The target is DNA topology modulation protein FlaR, a bacterial protein, and the binder is a nanobody; both are numbered sequentially along the chains shown, not by an antibody scheme.

Target sequence: MKIQIIGYSGSGKSTLAKTLANHYNLPLLYLDAVNFYDNWQERTFEEKNAIVEKFLNDNPDGWVIDGNYSNIGKRRFEESDITIFLNYNRFYCYKMAKQRFKENKNKKRESCPCIETFDLGFRWWILYQSRTNKRRKKHIENLNKTKNIKLTFKNRKQLEKYLRKNNILN

Starting nanobody sequence: QVQLVESGGGLVQAGGSLRLSCAASGFTTNNYVTYWYRQAPGKEREWVAAISGLLIVSEYADSVKGRFTISRDNAKNTVYLQMNSLKPEDTAVYYCYVRRSREYWGQGTQVTVSA

Backbone model:
């Protein structure tokens, strides 16, 4: 079973991806870890695609992929059986990102090769730049790229209710 | 080796019902999404419905929503398509499909809906 998770920054995509991968014993790829070196320097397009292609080839029976990067490893959209969209409001995402930064200060996360920051640029991204009509339409476009199962959650309460129904969360 | 075997097709009058079965072997449907596709004469193969084995969720094409129901029986390793309120436009060969290391298709089962 091949699961793709998309959604706004700060929505908890990486946490959900880890939860699903552990519960179902599936290989996991974080696209932030594909897109960036340890210093937030972006890899070349060829390097990113090679990493994603290898992951897909190595895991033909199932995977979990976290990330929005529509230009990288486009084959993952064609192969995905389930696309999950975390469509959370901007202020909730900001609060969660702030809490995550406080809890992980000066630490690397598994989903990101760099020490996480919560600078003014990232705050502006969460609240405004990632919330434009163009970027919202891009999420909807990515959600609908293939004929598969689609799950949209508008808040964490909806997600948690669904996870309990599936015996993933107590 | 992976096999998908469809059954339950036939001739039915408009407004009638049929239940298709997709019996799977060589893998458990519990770990995959199983799809139904259909192909009418002279048309491209089109998606009809899908069901997840691990997550409790199913999805339908707009043309069949409210009329068709997809379901699973884990004990029989079988996926079903209950087709109600059938229309002549539903006449097609119906295929069961799963994606693993490659694409796996069943042989198809003919559904013919007469006016």
């Amino acid at each position: 079973m091949k699961i793709q998770i998309i959604g706004y920054s700060g929505s908890g995509k990486s946490t959900l991806a880890k939860t699903l991968a552990n519960h179902y014993n599936l290989p996991l790829l974080y696209l932030d870890a594909v897109n960036f070196y340890d210093n937030w320097q972006e890899r070349t397009f060829e390097e990113k695609n090679a990493i994603v292609e290898k992951f897909l080839n190595d895991n033909p029976d199932g995977w979990v992929i976290d990330g929005n990067y529509s230009n990288i490893g486009k084959r993952r959209f064609e192969e995905s059986d389930i696309t999950i969209f975390l469509n959370y409001n901007r202020f909730y995402c900001y609060k969660m990102a702030k809490q995550r930064f406080k809890e992980n200060k000066n630490k690397k996360r598994e989903s990101c090769p760099c020490i996480e920051t919560f600078d003014l640029g990232f705050r502006w991204w969460i609240l405004y730049q990632s919330r434009t009509n163009k970027r919202r339409k891009k999420h909807i476009e990515n959600l609908n790229k293939t004929k598969n199962i689609k799950l949209t959650f508008k808040n964490r309460k909806q997600l948690e209710k669904y996870l309990r129904k599936n015996n993933i969360l107590n | 080796q992976v096999q998908l075997v469809e059954s339950g097709g036939g001739l039915v009058q408009a407004g009638g019902s049929l239940r298709l079965s997709c019996a799977a072997s060589g893998f458990t449907t519990n770990n995959y999404v199983t799809y139904w596709y259909r192909q009418a004469p002279g048309k491209e193969r089109e998606w009809v419905a899908a069901i997840s084995g691990l997550l409790i969720v199913s999805e339908y094409a707009d043309s069949v929503k409210g009329r068709f129901t997809i379901s699973r029986d884990n004990a029989k390793n079988t996926v079903y398509l209950q087709m109600n309120s059938l229309k002549p436009e539903d006449t097609a060969v119906y295929y069961c499909y799963v994606r693993r290391s490659r694409e796996y298709w069943g042989q198809g089962t003919q559904v013919t809906v007469s006016a």

The structures described here, and the direction of every change in binding, were computed and have not been confirmed by measurement.

The first mutant carried two replacements, V33A in CDR1 and L55G in CDR2. In the starting design, the incumbent at this point, the binder's Val33 packed against the target's Met1, Asp81, Ile82 and Ile149, while Leu55 packed against Tyr24, Ile82, Tyr162 and Asn166. Under the V33A, L55G variant, interaction with the target was predicted to be strongly disfavoured, and the incumbent stayed. The model did not place the mutant reliably, so no new contacts can be read. Both replacements removed nonpolar bulk, which probably left the surface poorly filled, but the pair cannot be separated.

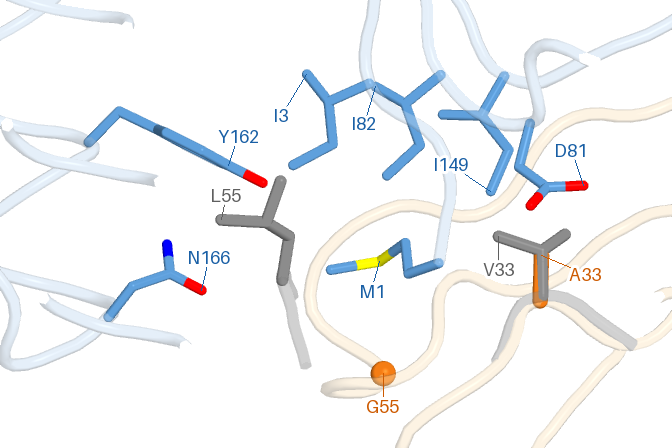
V33A and L55G laid onto the earlier design's pose, with old side chains in gray, new ones in orange and the target's Met1, Ile3, Asp81, Ile82, Ile149, Tyr162 and Asn166 in blue. Only one of the repeated predictions is pictured each time, with dashes for its possible hydrogen bonds; a bond that most other predictions lack is treated as absent in the text.

The next mutant was R100G, in CDR3. Arg100 had formed a salt bridge with the target's Asp61. By prediction, R100G appeared to boost binding, a plain improvement, and it became the incumbent. Gly100 made only slight contact with Lys2, Pro60 and Asp61, and the binder's Tyr32 no longer packed on Asp61, but the backbone of Ser101 gained a hydrogen bond to Asp61. Perhaps losing the bulky arginine let the loop settle closer, at the price of a salt bridge.

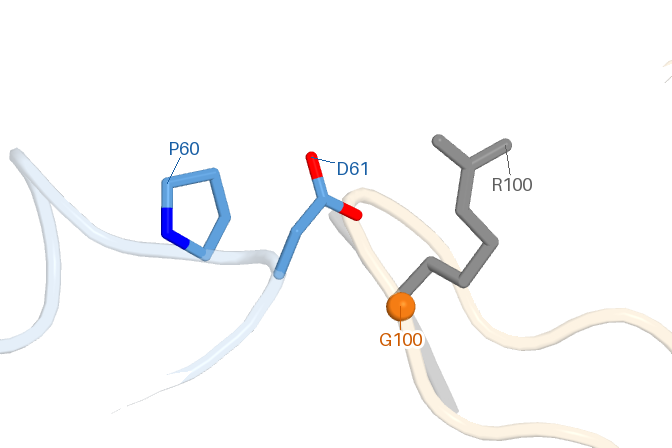
The R100G replacement, shown with the target's Pro60 and Asp61.

T29F followed, in CDR1. Thr29 had made no steady contact with the target. T29F was scored, and the predicted verdict was a gain, again a plain one, so the replacement was carried forward. Yet Phe29 made no steady target contact either, and Val33 nearby in the sequence lost its packing on Met1. The contacts do not explain this result.

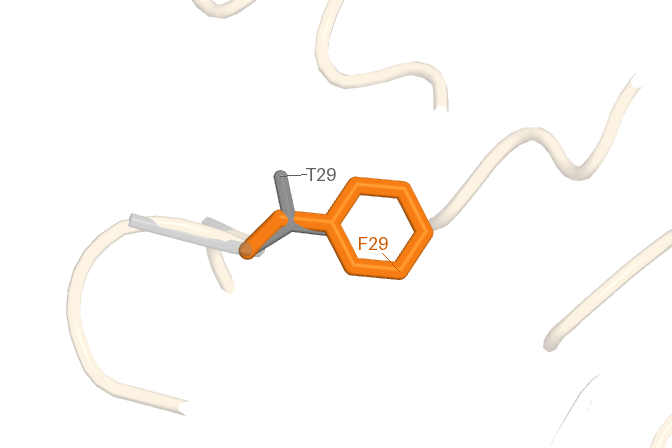
The T29F replacement, with no target residue close enough to be drawn.

L54D changed a CDR2 residue. Leu54 packed against the target's Met1 and Tyr24. The L54D form of the binder was predicted to grip the target far less tightly, and the incumbent was kept. Its position on the target could not be modelled with confidence. The likely reason is that aspartate put a negative charge where a nonpolar side chain had been resting on largely nonpolar neighbours.

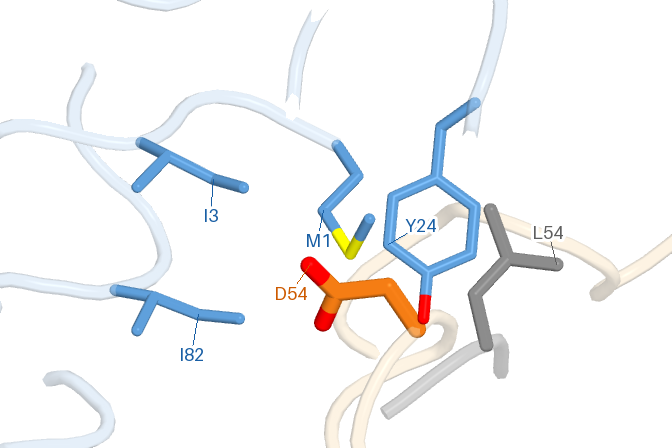
The L54D replacement laid onto the earlier design's pose, with the target's Met1, Ile3, Tyr24 and Ile82.

A double mutant then combined L54N with L55R. Leu54 was still packing on Met1 and Tyr24, and Leu55 was now packing on Met1, Tyr24, Tyr162 and Asn166. Under the L54N, L55R variant, interaction with the target was predicted to be strongly disfavoured, so neither replacement was kept. Once more the modelled complex was too uncertain to interpret. Two neighbouring leucines had become polar or charged, which probably cost nonpolar contact, though how much each contributed is unknown.

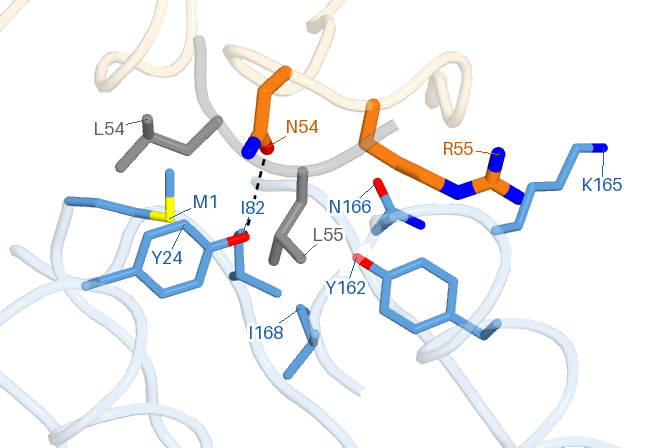
The L54N and L55R replacements, with the target's Met1, Tyr24, Ile82, Tyr162, Lys165, Asn166 and Ile168.

V57P came next, also in CDR2. Val57 packed against the target's Ile149 and Leu151. By prediction, V57P appeared to compromise binding severely, and the incumbent stood. No trustworthy arrangement emerged for the mutant. Proline is still nonpolar, so a loss of greasy character is an unlikely cause; its rigid ring and missing backbone N-H may instead have disturbed the local chain.

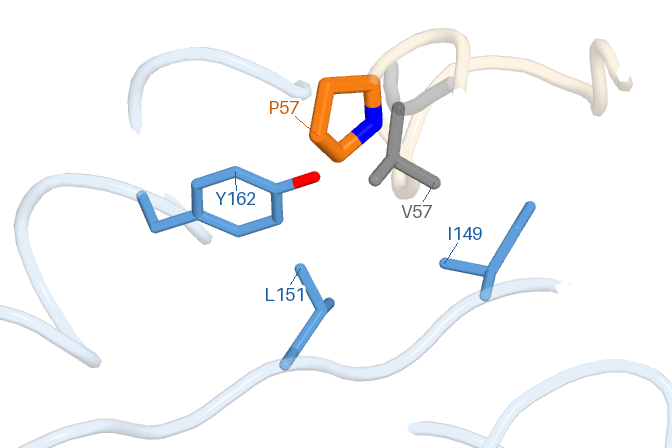
The V57P replacement, with the target's Ile149, Leu151 and Tyr162.

S101A trimmed a CDR3 residue. Ser101 packed on the target's Pro60, and its backbone hydrogen-bonded to Asp61. S101A was scored, and the predicted verdict was neutral, so the incumbent remained as it was. Ala101 kept both contacts. This makes sense if the serine hydroxyl contributed little: a backbone hydrogen bond can survive a change of side chain, and alanine is still able to pack.

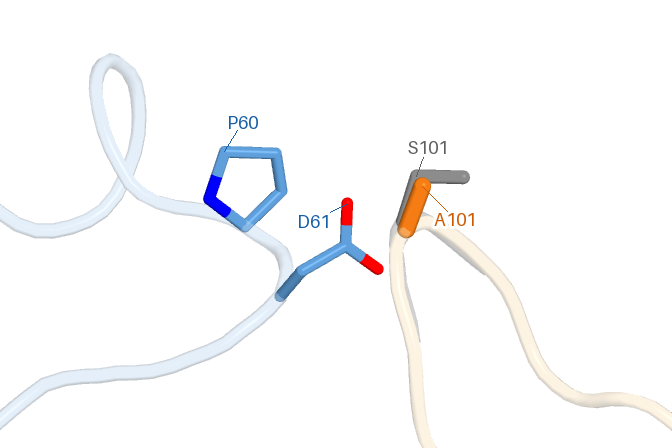
The S101A replacement, with the target's Pro60 and Asp61.

V57F returned to the valine that packed on Ile149 and Leu151, this time offering a larger, aromatic side chain. The V57F form of the binder was predicted to grip the target far less tightly, and it was dropped. The model gave no dependable placement. Phenylalanine is nonpolar too, so its extra size is the likelier problem, as if the space around position 57 were already filled.

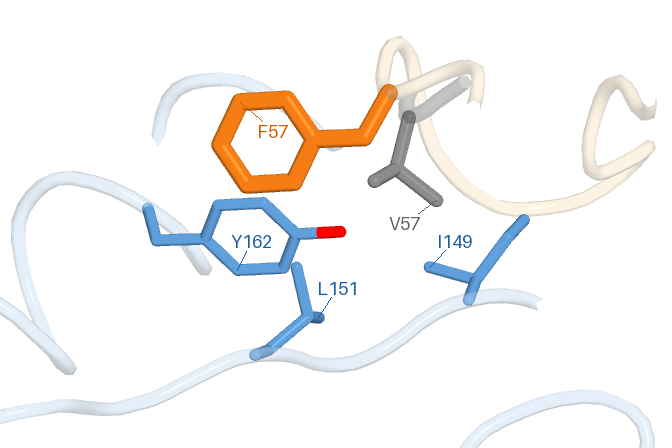
The V57F replacement, with the target's Ile149, Leu151 and Tyr162.

The next mutant paired N31R in CDR1 with R99K in CDR3. Asn31 shared a backbone-to-backbone hydrogen bond with the target's Met1. Arg99 packed on Glu79, hydrogen-bonded through its side chain to the backbone of Ser80 and formed a salt bridge with Asp81. Under the N31R, R99K variant, interaction with the target was predicted to be favoured, a plain improvement, and both replacements entered the incumbent. Arg31 kept the Met1 bond and added a side-chain hydrogen bond to the backbone of Tyr24. Lys99 still packed on Glu79 and reached the backbone of Glu78 and Ser80, but gave up the salt bridge. Val33 packed on Met1 again. The new bond from Arg31 may have helped, but the pair was never split, so neither replacement can claim the credit.

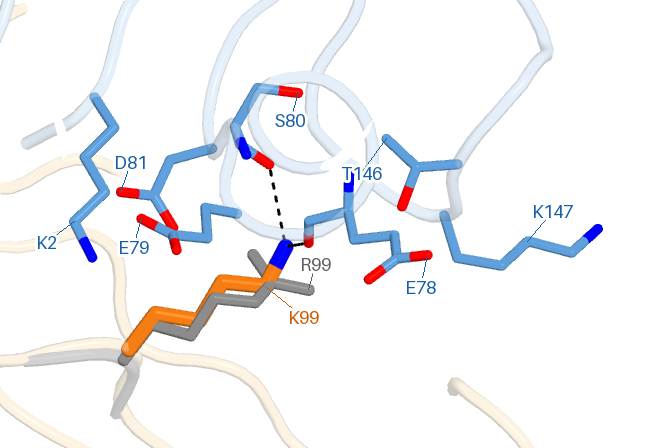
The R99K replacement, with the target's Lys2, Glu78, Glu79, Ser80, Asp81, Thr146 and Lys147.

L54F revisited the leucine that packed on Met1 and Tyr24, now with a nonpolar but bulkier side chain. By prediction, L54F appeared to compromise binding badly, and the incumbent was retained. The mutant could not be docked convincingly in the model. Since the nonpolar character was preserved, the larger, flat ring was probably a poor fit.

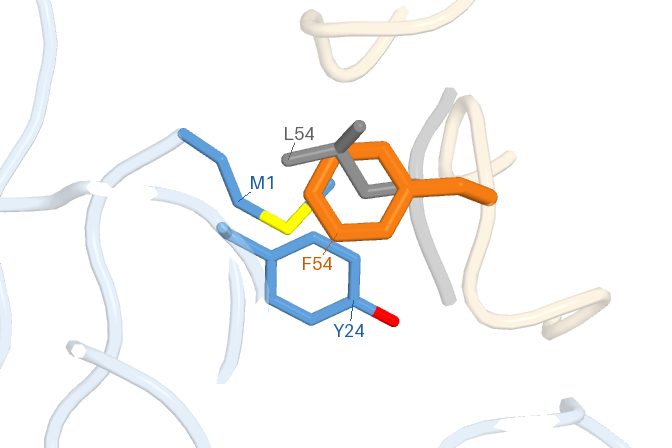
The L54F replacement, with the target's Met1 and Tyr24.

R31V tested the newly acquired arginine, whose backbone bonded to that of Met1 and whose side chain bonded to the backbone of Tyr24. R31V was scored, and the predicted verdict was a large loss; Arg31 stayed. No contacts could be assigned with confidence. Valine's side chain cannot hydrogen-bond, so the link to Tyr24 would be lost, which may be part of the reason.

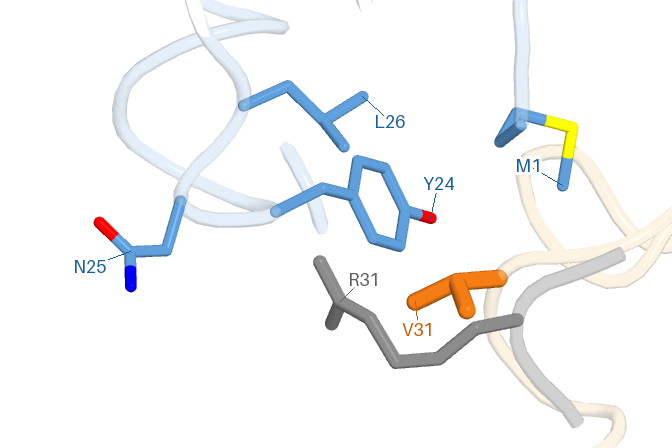
The R31V replacement, with the target's Met1, Tyr24, Asn25 and Leu26.

Another double mutant joined Y32G in CDR1 to I51V in CDR2. Tyr32 hydrogen-bonded to the target's Asp61 and packed on it, whereas Ile51 made only marginal contact with Ile149. The Y32G, I51V form of the binder was predicted to grip the target far less tightly, so the incumbent held. Gly32 grazed Met1, and Val51 had no steady contact. Lys99 gained a salt bridge with Asp81 and a side-chain hydrogen bond to the backbone of Glu79 but stopped packing on Glu79, and the backbone of Gly100 lost its hydrogen bond to Lys2. Losing the tyrosine side chain is the more obvious suspect, though the pair was not separated.

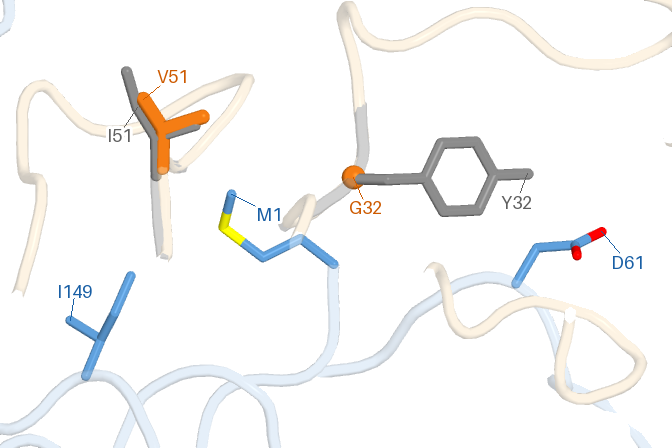
The Y32G and I51V replacements, with the target's Met1, Asp61 and Ile149.

L55F enlarged the leucine that by now packed on Met1, Tyr24, Ile82, Tyr162 and Asn166. Under the L55F variant, interaction with the target was predicted to be strongly disfavoured, and Leu55 was kept. The mutant's pose was not reliable enough to describe. Here too the side chain remained nonpolar, so its greater bulk is the simplest explanation.

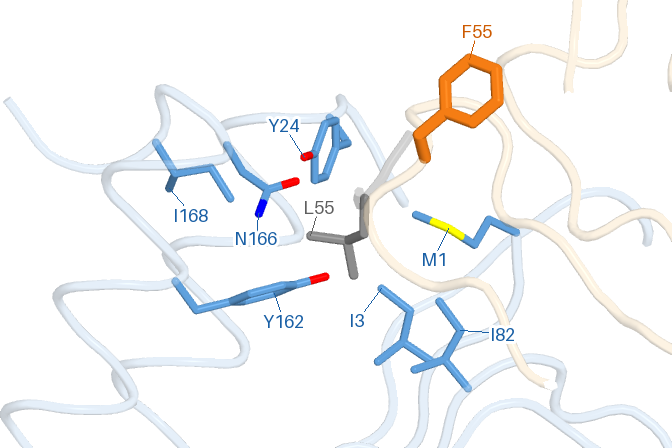
The L55F replacement laid onto the earlier design's pose, with the target's Met1, Ile3, Tyr24, Ile82, Tyr162, Asn166 and Ile168.

Y35Q altered the CDR1 tyrosine that hydrogen-bonded to the target's Asp81. By prediction, Y35Q appeared to compromise binding by a wide margin, and the incumbent was unchanged. Gln35 hydrogen-bonded to Asn148 instead. Trp47 also gained a hydrogen bond and packing there, and Glu59 packed on the same residue. In exchange, Val33 lost Ile82, Leu55 lost Asn166, and Lys99 lost its bond to the backbone of Glu78. Glutamine can hydrogen-bond but lacks tyrosine's aromatic ring, and the new contacts apparently did not make up for the old.

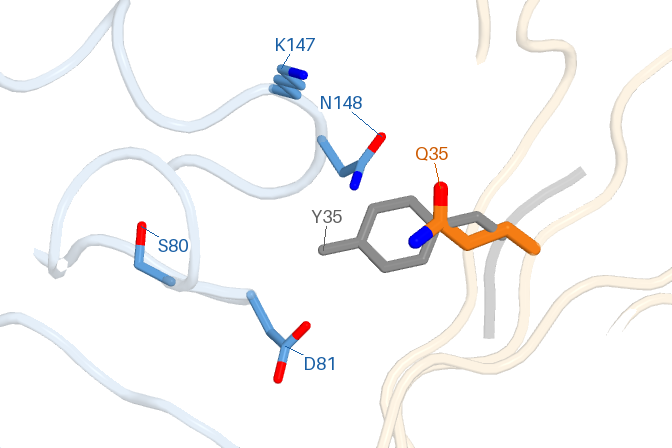
The Y35Q replacement, with the target's Ser80, Asp81, Lys147 and Asn148.

V33N was then combined with S52F in CDR2. Val33 packed on Met1, Asp81, Ile82 and Ile149; Ser52 lightly touched Met1, Ile82 and Ile149. The V33N, S52F pair was scored, and the predicted verdict was a large loss, leaving the incumbent in place. The complex was not modelled confidently. Polar asparagine among nonpolar neighbours and a bulky ring in place of a small serine are both plausible causes, and nothing here tells them apart.

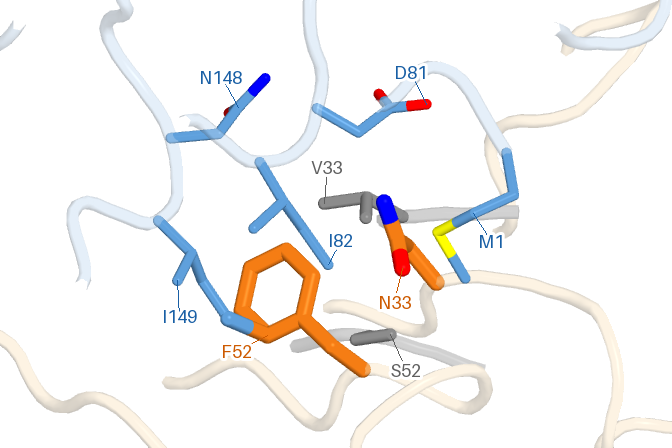
The V33N and S52F replacements, with the target's Met1, Asp81, Ile82, Asn148 and Ile149.

I56E was the last mutant. In CDR2, Ile56 packed on Lys165 and Asn166, and its backbone hydrogen-bonded to Tyr162 and Asn166. The I56E form of the binder was predicted to grip the target far less tightly, and it was not adopted. Glu56 kept all of those contacts, even beside the oppositely charged Lys165; the only recorded loss was the hydrogen bond from Gly100's backbone to Lys2. That hardly accounts for so large a drop.

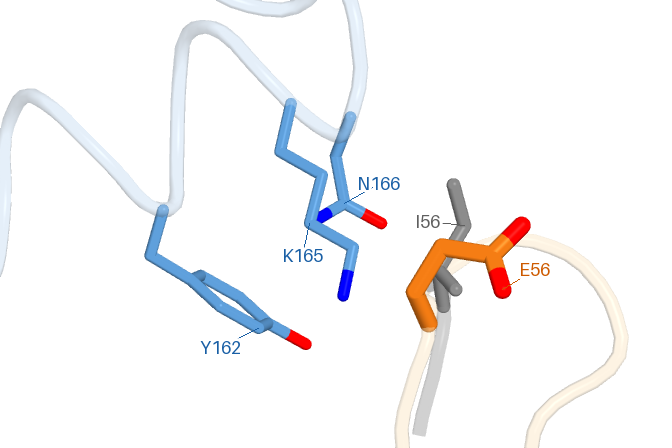
The I56E replacement, with the target's Tyr162, Lys165 and Asn166.

The overall best was therefore the incumbent formed by N31R and R99K on top of R100G and T29F. It was predicted to bind far better than the starting design, with a confidently modelled interface.

Final nanobody sequence: QVQLVESGGGLVQAGGSLRLSCAASGFTFNRYVTYWYRQAPGKEREWVAAISGLLIVSEYADSVKGRFTISRDNAKNTVYLQMNSLKPEDTAVYYCYVKGSREYWGQGTQVTVSA

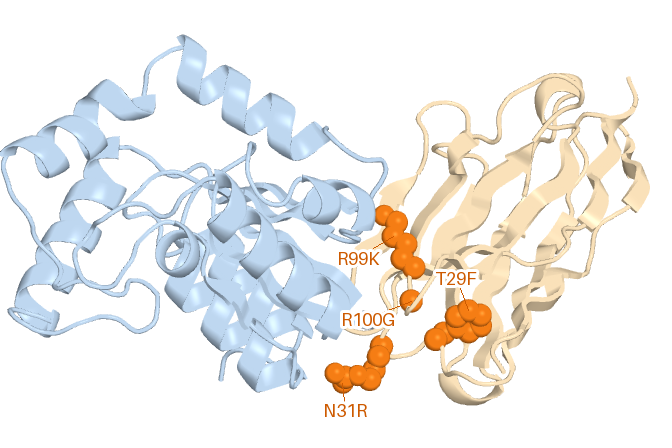
The whole final complex, with the target in pale blue, the binder in pale orange and the side chains that differ from the start as orange spheres.

Taken together, the predictions favor a snug nonpolar centre on this target. Leu54 and Leu55 lie against Met1 and Tyr24, with Leu55 also reaching Ile82 and Tyr162, and Val57 covers Ile149 and Leu151. These positions call for medium-sized nonpolar side chains: phenylalanine was too much at each, aspartate failed at 54, and proline failed at 57. Val33 probably belongs to the same group, but its replacements were tested only in pairs. Ile56 should stay, although its contacts do not show why.

Around that centre, the predictions favor tyrosine at 35, facing Asp81, and probably at 32, facing Asp61. Position 31 suits a side chain that can hydrogen-bond to the backbone of Tyr24; arginine does so, and valine was much worse. Lysine at 99 works beside Glu78 and Glu79, but its advantage over arginine was never isolated. Position 100 favors glycine over arginine, even opposite an acidic residue, while 101 accepts serine or alanine because its backbone makes the key bond. Phenylalanine at 29 is worth keeping, for reasons still unclear. Above all, avoid polar or oversized side chains in the leucine and valine positions, and do not judge a replacement by its number of contacts alone.